Side-chain replacements in a minibinder against MazF

The target was MazF from Lactobacillus, the toxin of a bacterial toxin-antitoxin pair. The site comprised nonpolar strand residues bordered by charged and polar side chains.

Target sequence: MRTNDIVDIYIAYIDKPGGKNRPVLIIKLLNSKAWLLKITSKYKEKSENIRKHYFPIFDWKKYNLDKPSYIDTKNYLIVTISDLNIEKYRGHFSIADLRKLKDFIDENSN

Starting 88-residue minibinder: DELENYTLEDFLGLDVDSMSPEEAARFFIAAAKAFYRNGGKASLRFLRAAFRLAAKASRVGSRKIRQAILQFYFDVGDNNDVDLAELQ

A model of the two together, with the target as the first chain:
């Protein structure tokens, strides 16, 4: 697992058997912690206040994502790496896409 | 302590000192779910309380609480206004 990887993490349900894989972008690794941004395909259902923080992944197919997908740039997570159950590697976010993401964040920094 | 001068346990009517950290955290996470649709800021306050309880738990208990917070974040879905970086 490296910075700028897109991976699926497995998250078990609290109150029933099973769980769900969730795609995330790893934006930082430091001192056994990972900074994550979640990736979602659910855009049109969101209010404008939420959608304004969703970065569209232009070429999402190259990251082995199944649908047009977005990065939630507002709600990042800091997690202990040992708490992550990585099920699948999807790709590595390109330098070009990282620059676009950074520009998007800077334009919407509030 | 400066951010949360209110006691959320008083708001929920809980005696957290009589509970294990895991029990108390479950109530705070449930409250975060209940209040999420009414405002992300209320949910964030409850999640902060659960995260602080993880710091007081055993290693096994702390991991369980952190997993429950992570599951909440994804279970509430993509409408989450919670900034979990503030839990650190």
């Amino acid at each position: 697992m490296r910075t700028n990887d897109i991976v699926d993490i497995y998250i078990a349900y609290i109150d029933k058997p099973g769980g769900k894989n969730r795609p995330v972008l790893i934006i930082k690794l430091l001192n056994s912690k990972a900074w994550l941004l979640k990736i979602t395909s659910k855009y049109k259902e969101k209010s404008e206040n939420i959608r304004k923080h969703y970065f569209p992944i232009f070429d999402w197919k190259k990251y082995n994502l199944d649908k047009p997908s977005y990065i939630d740039t507002k709600n990042y997570l800091i997690v202990t790496i040992s708490d992550l159950n990585i099920e699948k590697y999807r790709g590595h976010f390109s330098i070009a896409d990282l620059r676009k993401l950074k520009d998007f964040i800077d334009e919407n920094s509030n | 302590d400066e951010l949360e001068n209110y006691t959320l346990e008083d708001f929920l009517g809980l005696d957290v000192d009589s509970m294990s950290p895991e029990e108390a955290a479950r109530f705070f996470i449930a409250a975060a779910k209940a209040f999420y649709r009414n405002g992300g800021k209320a949910s964030l306050r409850f999640l902060r309380a659960a995260f602080r309880l993880a710091a007081k738990a055993s290693r096994v208990g702390s991991r369980k609480i952190r997993q429950a917070i992570l599951q909440f974040y994804f279970d509430v879905g993509d409408n989450n206004d919670v900034d979990l970086a503030e839990l650190q």

Initially, binder helix 4 laid L70 and F74 against the target's strands, while its R63 and R66 paired with target D83. All structures and changes in binding were computed, not measured. Each variant was made from, and compared with, the best design so far, called the working design.

F74M/A85E was predicted to bind far better and became the working design. Binder F74 had contacted target I9, I11, R22, V24, K38 and L77, whereas the flexible methionine kept only R22 and L77. In the binder's terminal loop, residue 85 left target Y76 and I78 to meet K74 and form a backbone hydrogen bond with N75. The pose shifted, bringing binder helix 2 against target I14. This new seating may explain the gain, but neither replacement was tested alone.

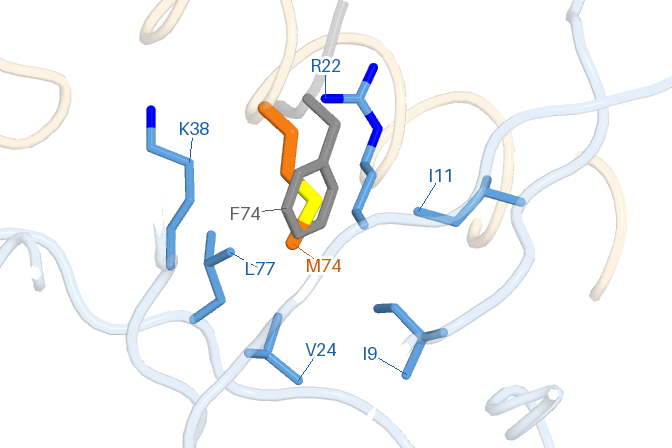
F74M, with the old side chain gray, the new one orange, and target I9, I11, R22, V24, K38 and L77 blue. These views use one predicted model apiece and draw its polar contacts as dashes; the description keeps to bonds found in a majority of the models.

T7S/Q71L made the modelled interaction far weaker, and the binder could not be placed reliably. Binder T7, in a loop, had made no steady contact, while Q71 in helix 4 had hydrogen-bonded to target R22 and the A12 backbone. A leucine side chain cannot form those bonds, but their loss was not established as the cause.

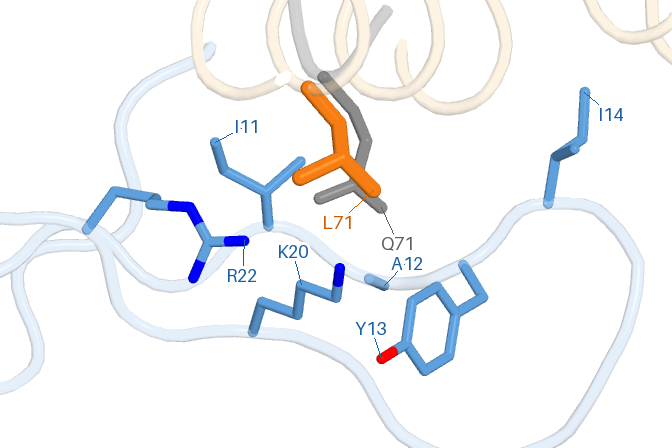
Q71L beside target I11, A12, Y13 and R22.

L70Q/Q71Y/D83Y underperformed by a wide margin in silico. Binder L70 had covered target I11, L77 and V79, and glutamine reached only V79. Binder Y71 bonded to the target Y10 backbone in place of A12 and R22, and loop residue 83 exchanged its salt bridge with target K74 for contacts around I50 and H53. Poorer coverage of the nonpolar patch was a plausible cost.

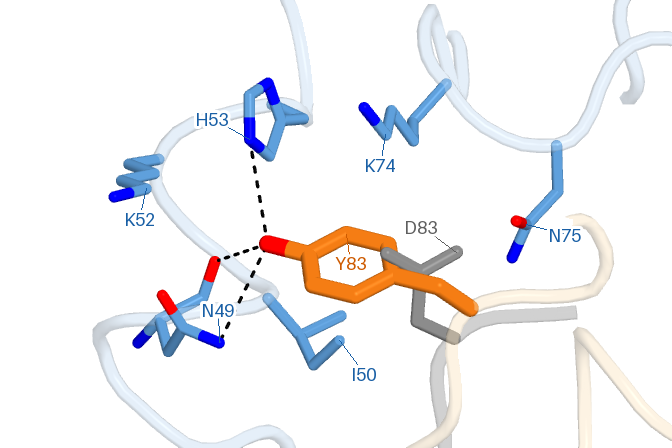
Binder D83Y among target N49, I50, H53, K74 and N75.

With G77T/D83S the modelled interaction got stronger, and both replacements were carried forward. In helix 4, threonine kept the glycine's backbone hydrogen bond to target K46, added a bond to K38 and rested against N75. Binder S83 still touched target K74, whose salt bridge passed to binder E85. The threonine may thus have added contacts while the loop preserved its charge pairing.

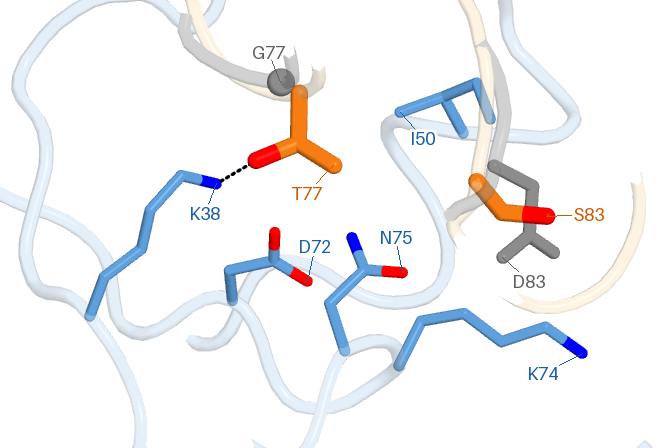
G77T/D83S with target K38, K74 and N75.

R63Y/L70Y/M74E was predicted to bind far worse. Along helix 4, Y63 lost the salt bridge to target D83, and Y70 kept target L77 but not I11 or V79. Binder E74 gained a salt bridge with target R22 but left L77, and the pose shifted. The new charge pair apparently could not compensate for the lost nonpolar packing.

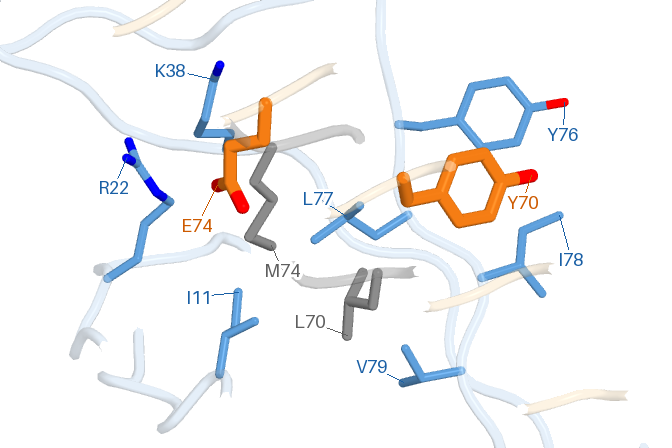
M74E and L70Y facing target I11, R22, K38, L77 and V79.

M74L/T77Y also underperformed greatly in silico. Binder L74 reached target I9, I11 and V24 but gave up L77, and binder Y77 lost the backbone bond to target K46. Elsewhere, binder L70 slipped off target V79. The branched leucine or bulky tyrosine may have disturbed the seating of helix 4, despite the broader contact at position 74.

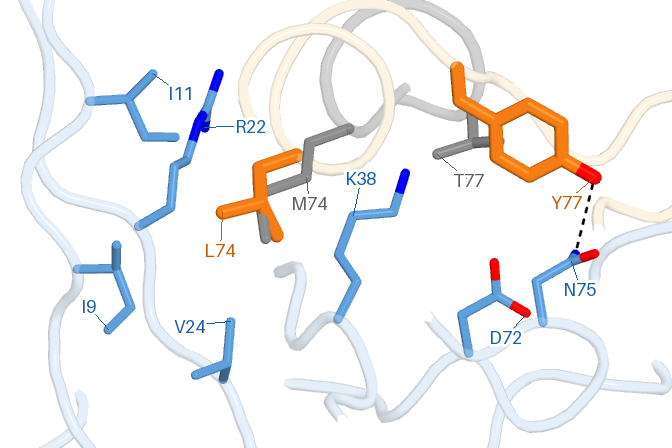
M74L/T77Y with target I9, I11, V24, K38 and N75.

E4D/F27Y/Y73K outperformed the working design in silico and took its place. Binder residues 4, in a loop, and 27, in helix 2, had no steady target contact before or after. In helix 4, K73 lay against target L77 as the tyrosine had. The contacts did not explain the gain.

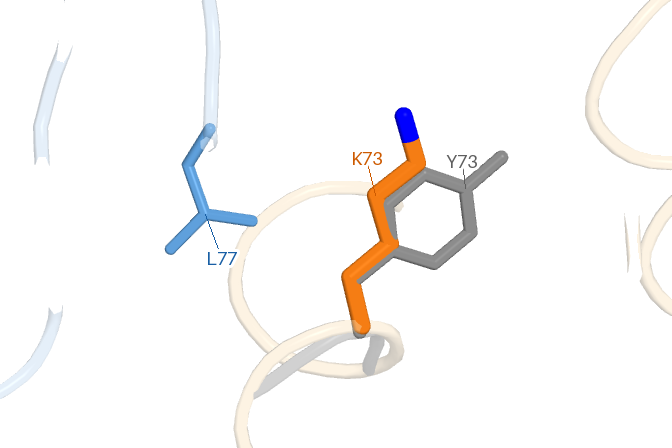
Y73K next to target L77.

R66M/D78A/D81L was predicted to bind far worse, with no dependable placement on the target. Binder D78, in helix 4, had formed salt bridges with target R22 and K38 and a hydrogen bond with T40. Binder R66 had paired with target D83, and loop residue D81 had bonded to target S47. Nonpolar side chains can supply none of these bonds, and removing the acid from the basic cluster may have been especially costly.

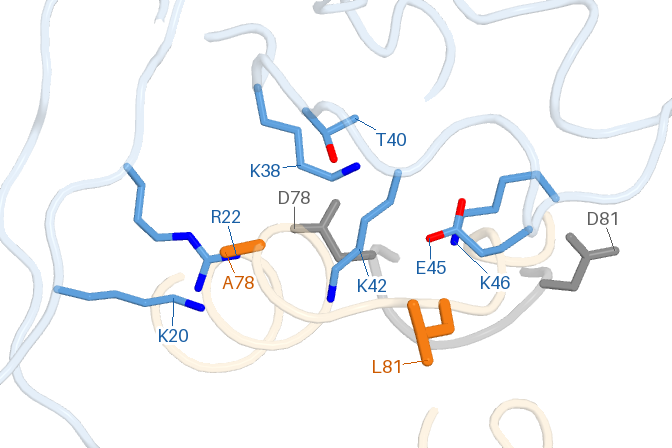
D78A and D81L, overlaid on the earlier design's pose, near target R22, K38, T40, K42 and K46.

F72L/D75G weakened the modelled interaction. In helix 4, F72 had only grazed target I14, and leucine made no lasting contact. Glycine removed the salt bridges from binder D75 to target K20 and R22. That loss seemed the likelier cause, though glycine can also destabilize a helix.

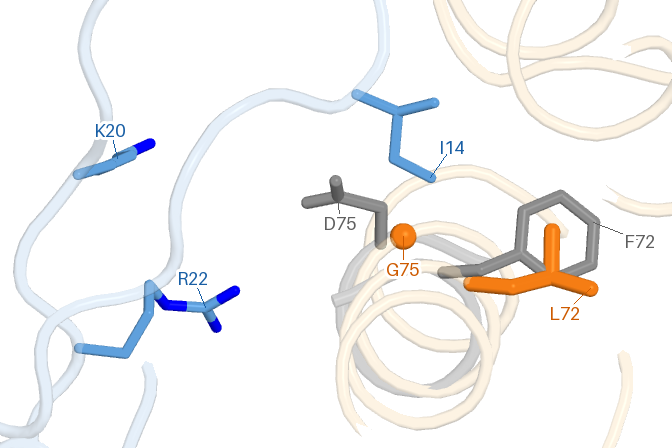
F72L/D75G with target I14, K20 and R22.

R63S/N79D/S83D left predicted binding about the same and was not retained. Binder S63 held target D83 through a hydrogen bond instead of a salt bridge, while binder D79 and D83 gained salt bridges with target K42 and K74, respectively. Some helix 2 packing disappeared, so gains and losses may have cancelled.

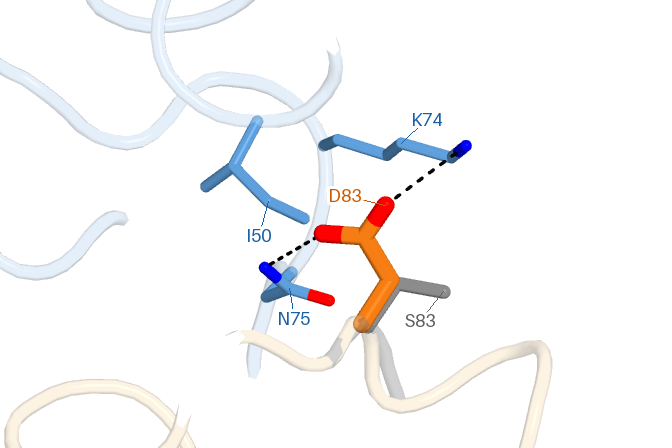
Binder S83D beside target I50, K74 and N75.

After R66K/Q67N, the modelled interaction was far weaker. Binder K66 kept the salt bridge to target D83, but the shorter N67 lost the bond to that residue's backbone and touched target I11 instead. Binder helix 2 also lost contacts with target I14 and D15. The local changes did not readily account for so large an effect.

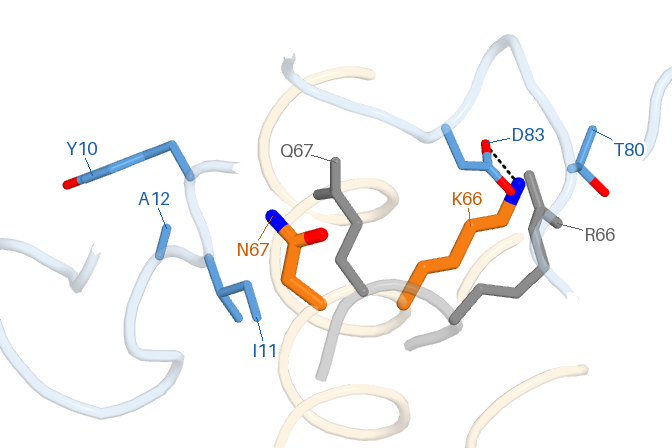
R66K/Q67N with target I11, T80 and D83.

R66F/L70E underperformed severely in silico and yielded no trustworthy pose. Phenylalanine removed the charge that had paired with target D83, and glutamate introduced one where leucine had covered target I11, L77 and V79. Burying a carboxylate is costly, and the result fitted a preference for an aliphatic residue at binder position 70.

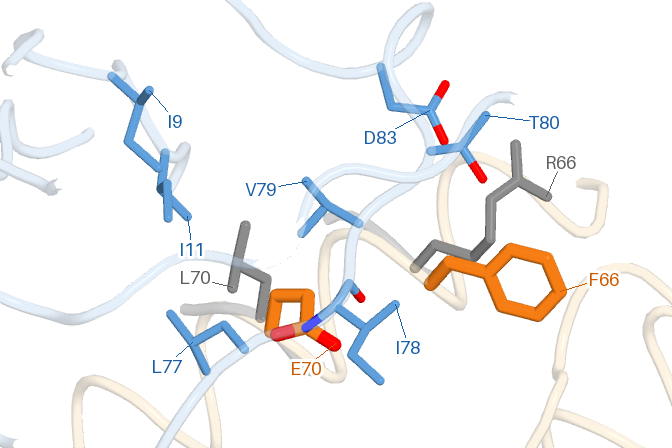
R66F/L70E with target I11, L77, V79 and D83.

F72V/T77N was predicted to bind worse. Binder V72 brushed target I14 much as phenylalanine had. Binder N77 kept the bonds to target K38 and K46 and added one to D72, but no longer rested on N75. Helix 2 contacts also rearranged, so lost packing may have outweighed the extra hydrogen bond.

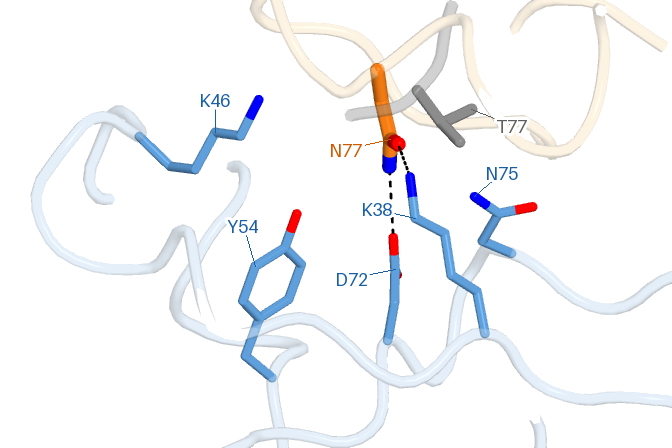
T77N among target K38, K46, D72 and N75.

R66K/D75W/N80T gave a weaker modelled interaction. Binder K66 preserved the arginine's contacts with target D83. However, W75 found no steady partner in place of target K20 and R22, and loop residue T80 lost the backbone bond to target K46. This again suggested a role for the acid at binder position 75, without isolating it.

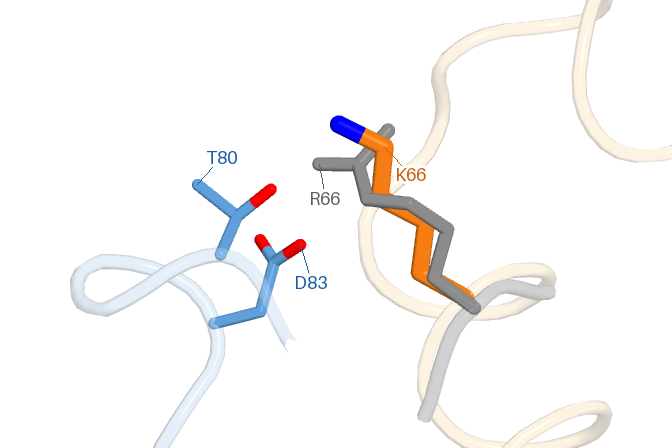
R66K near target T80 and D83.

F51Y/R66G/Q71L performed on a par with the working design in silico and was not adopted. Binder residue 51, in helix 3, remained out of steady contact, and G66 gave up the salt bridge to target D83. Binder L71 replaced the glutamine's hydrogen bonding with packing against target I11 and K20. Neither set of polar contacts appeared essential here, so the earlier T7S/Q71L result could not reflect a general intolerance of leucine at 71.

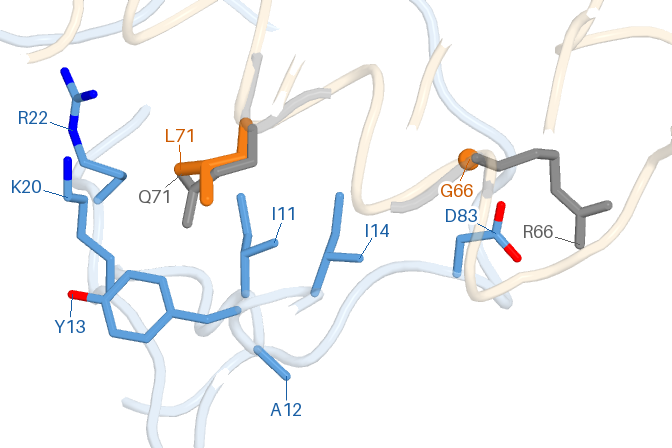
Q71L and R66G with target I11, A12, K20, R22 and D83.

Q67K/Q71V made no appreciable difference to predicted binding, and the working design stood. Binder K67 lay against target D83 without the former backbone bond, while V71 traded hydrogen bonds for packing against target I11, I14 and R22. Such packing could apparently substitute for polar contacts along this part of helix 4.

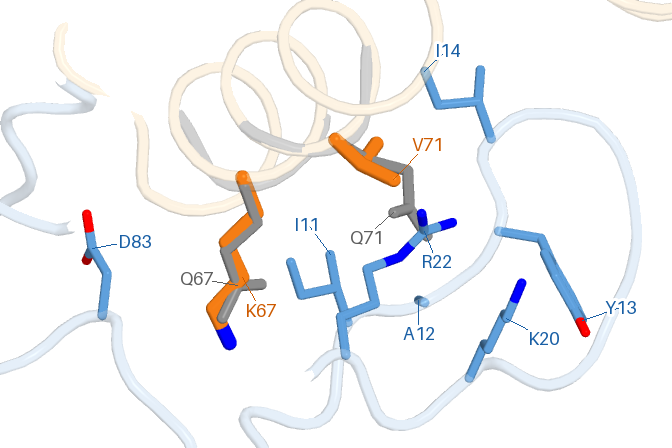
Q67K/Q71V beside target I11, I14, R22 and D83.

V82M/S83Y was predicted to bind far worse. In the binder's terminal loop, V82 had lightly touched target I50 and N75, and S83 had contacted K74. Neither larger residue kept a steady contact. The pose shifted, with helix 2 contacts lost and binder D15 and D17 pairing with target K33. The added bulk may not have fitted the previous arrangement.

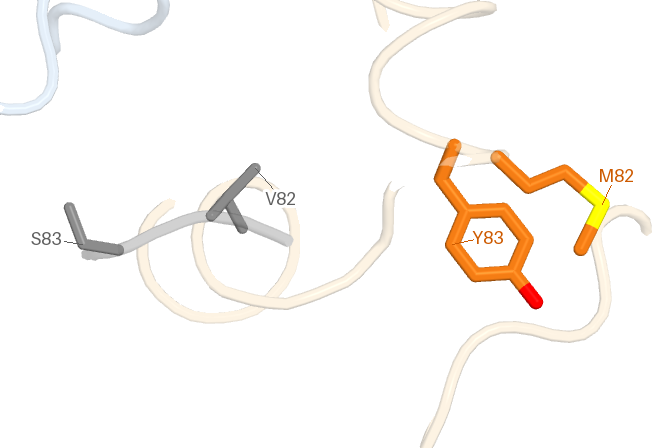
V82M/S83Y, with the old binder overlaid on the new pose and no target residue near enough to draw.

D75Y/N80L underperformed in silico. Tyrosine lost the salt bridges to target K20 and R22, and leucine only skimmed target K46, to which binder N80 had made a backbone bond. Helix 2 lost packing against target I14 and D15 as well. As with glycine and tryptophan, the missing charge at binder position 75 probably contributed.

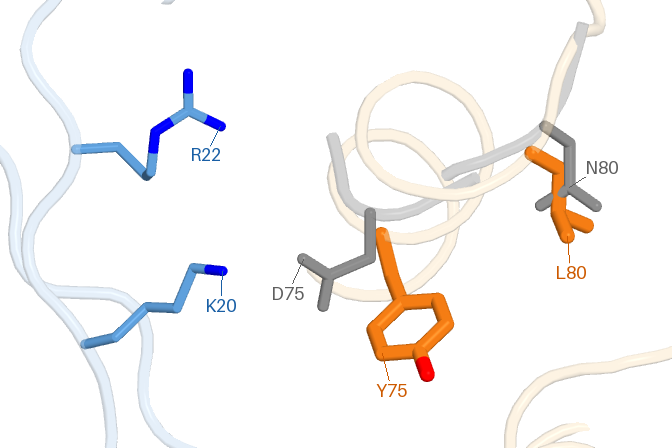
D75Y/N80L with target K20 and R22.

The best design overall was the one reached with E4D/F27Y/Y73K, which also carried F74M/A85E and G77T/D83S. It was predicted to bind far better than the starting design, and its interface was modelled with confidence.

Final sequence: DELDNYTLEDFLGLDVDSMSPEEAARYFIAAAKAFYRNGGKASLRFLRAAFRLAAKASRVGSRKIRQAILQFKMDVTDNNDVSLEELQ

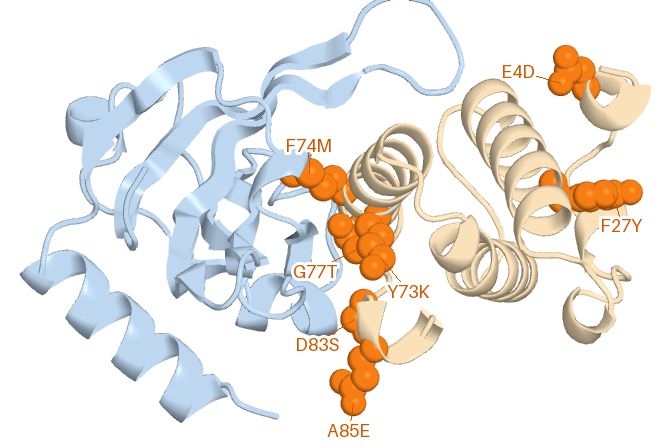
The final complex, with the target pale blue, the binder pale orange and side chains that differ from the start as orange spheres.

The predictions favored an interface carried by binder helix 4, with nonpolar side chains over the target's hydrophobic strand residues and acids facing its basic cluster. Binder L70 covered target I11, L77 and V79, with a flexible M74 alongside. Binder D75 and D78 engaged target K20, R22 and K38, and the small, polar T77 met K38 and N75. At the flanks, binder I29, A32 and Y36 supplied packing against target I14, while the terminal loop placed D81 at target S47 and a small residue at 83, together with E85, at target K74. Binder positions 63, 66, 67 and 71 were more permissive, though only in some combinations.

Because replacements were made together, these preferences remained inferences. The predictions disfavored variants with polar or aromatic residues at binder position 70, glutamate or leucine at 74, no acid at 75 or 78, tyrosine or asparagine at 77, or added bulk at 82 and 83.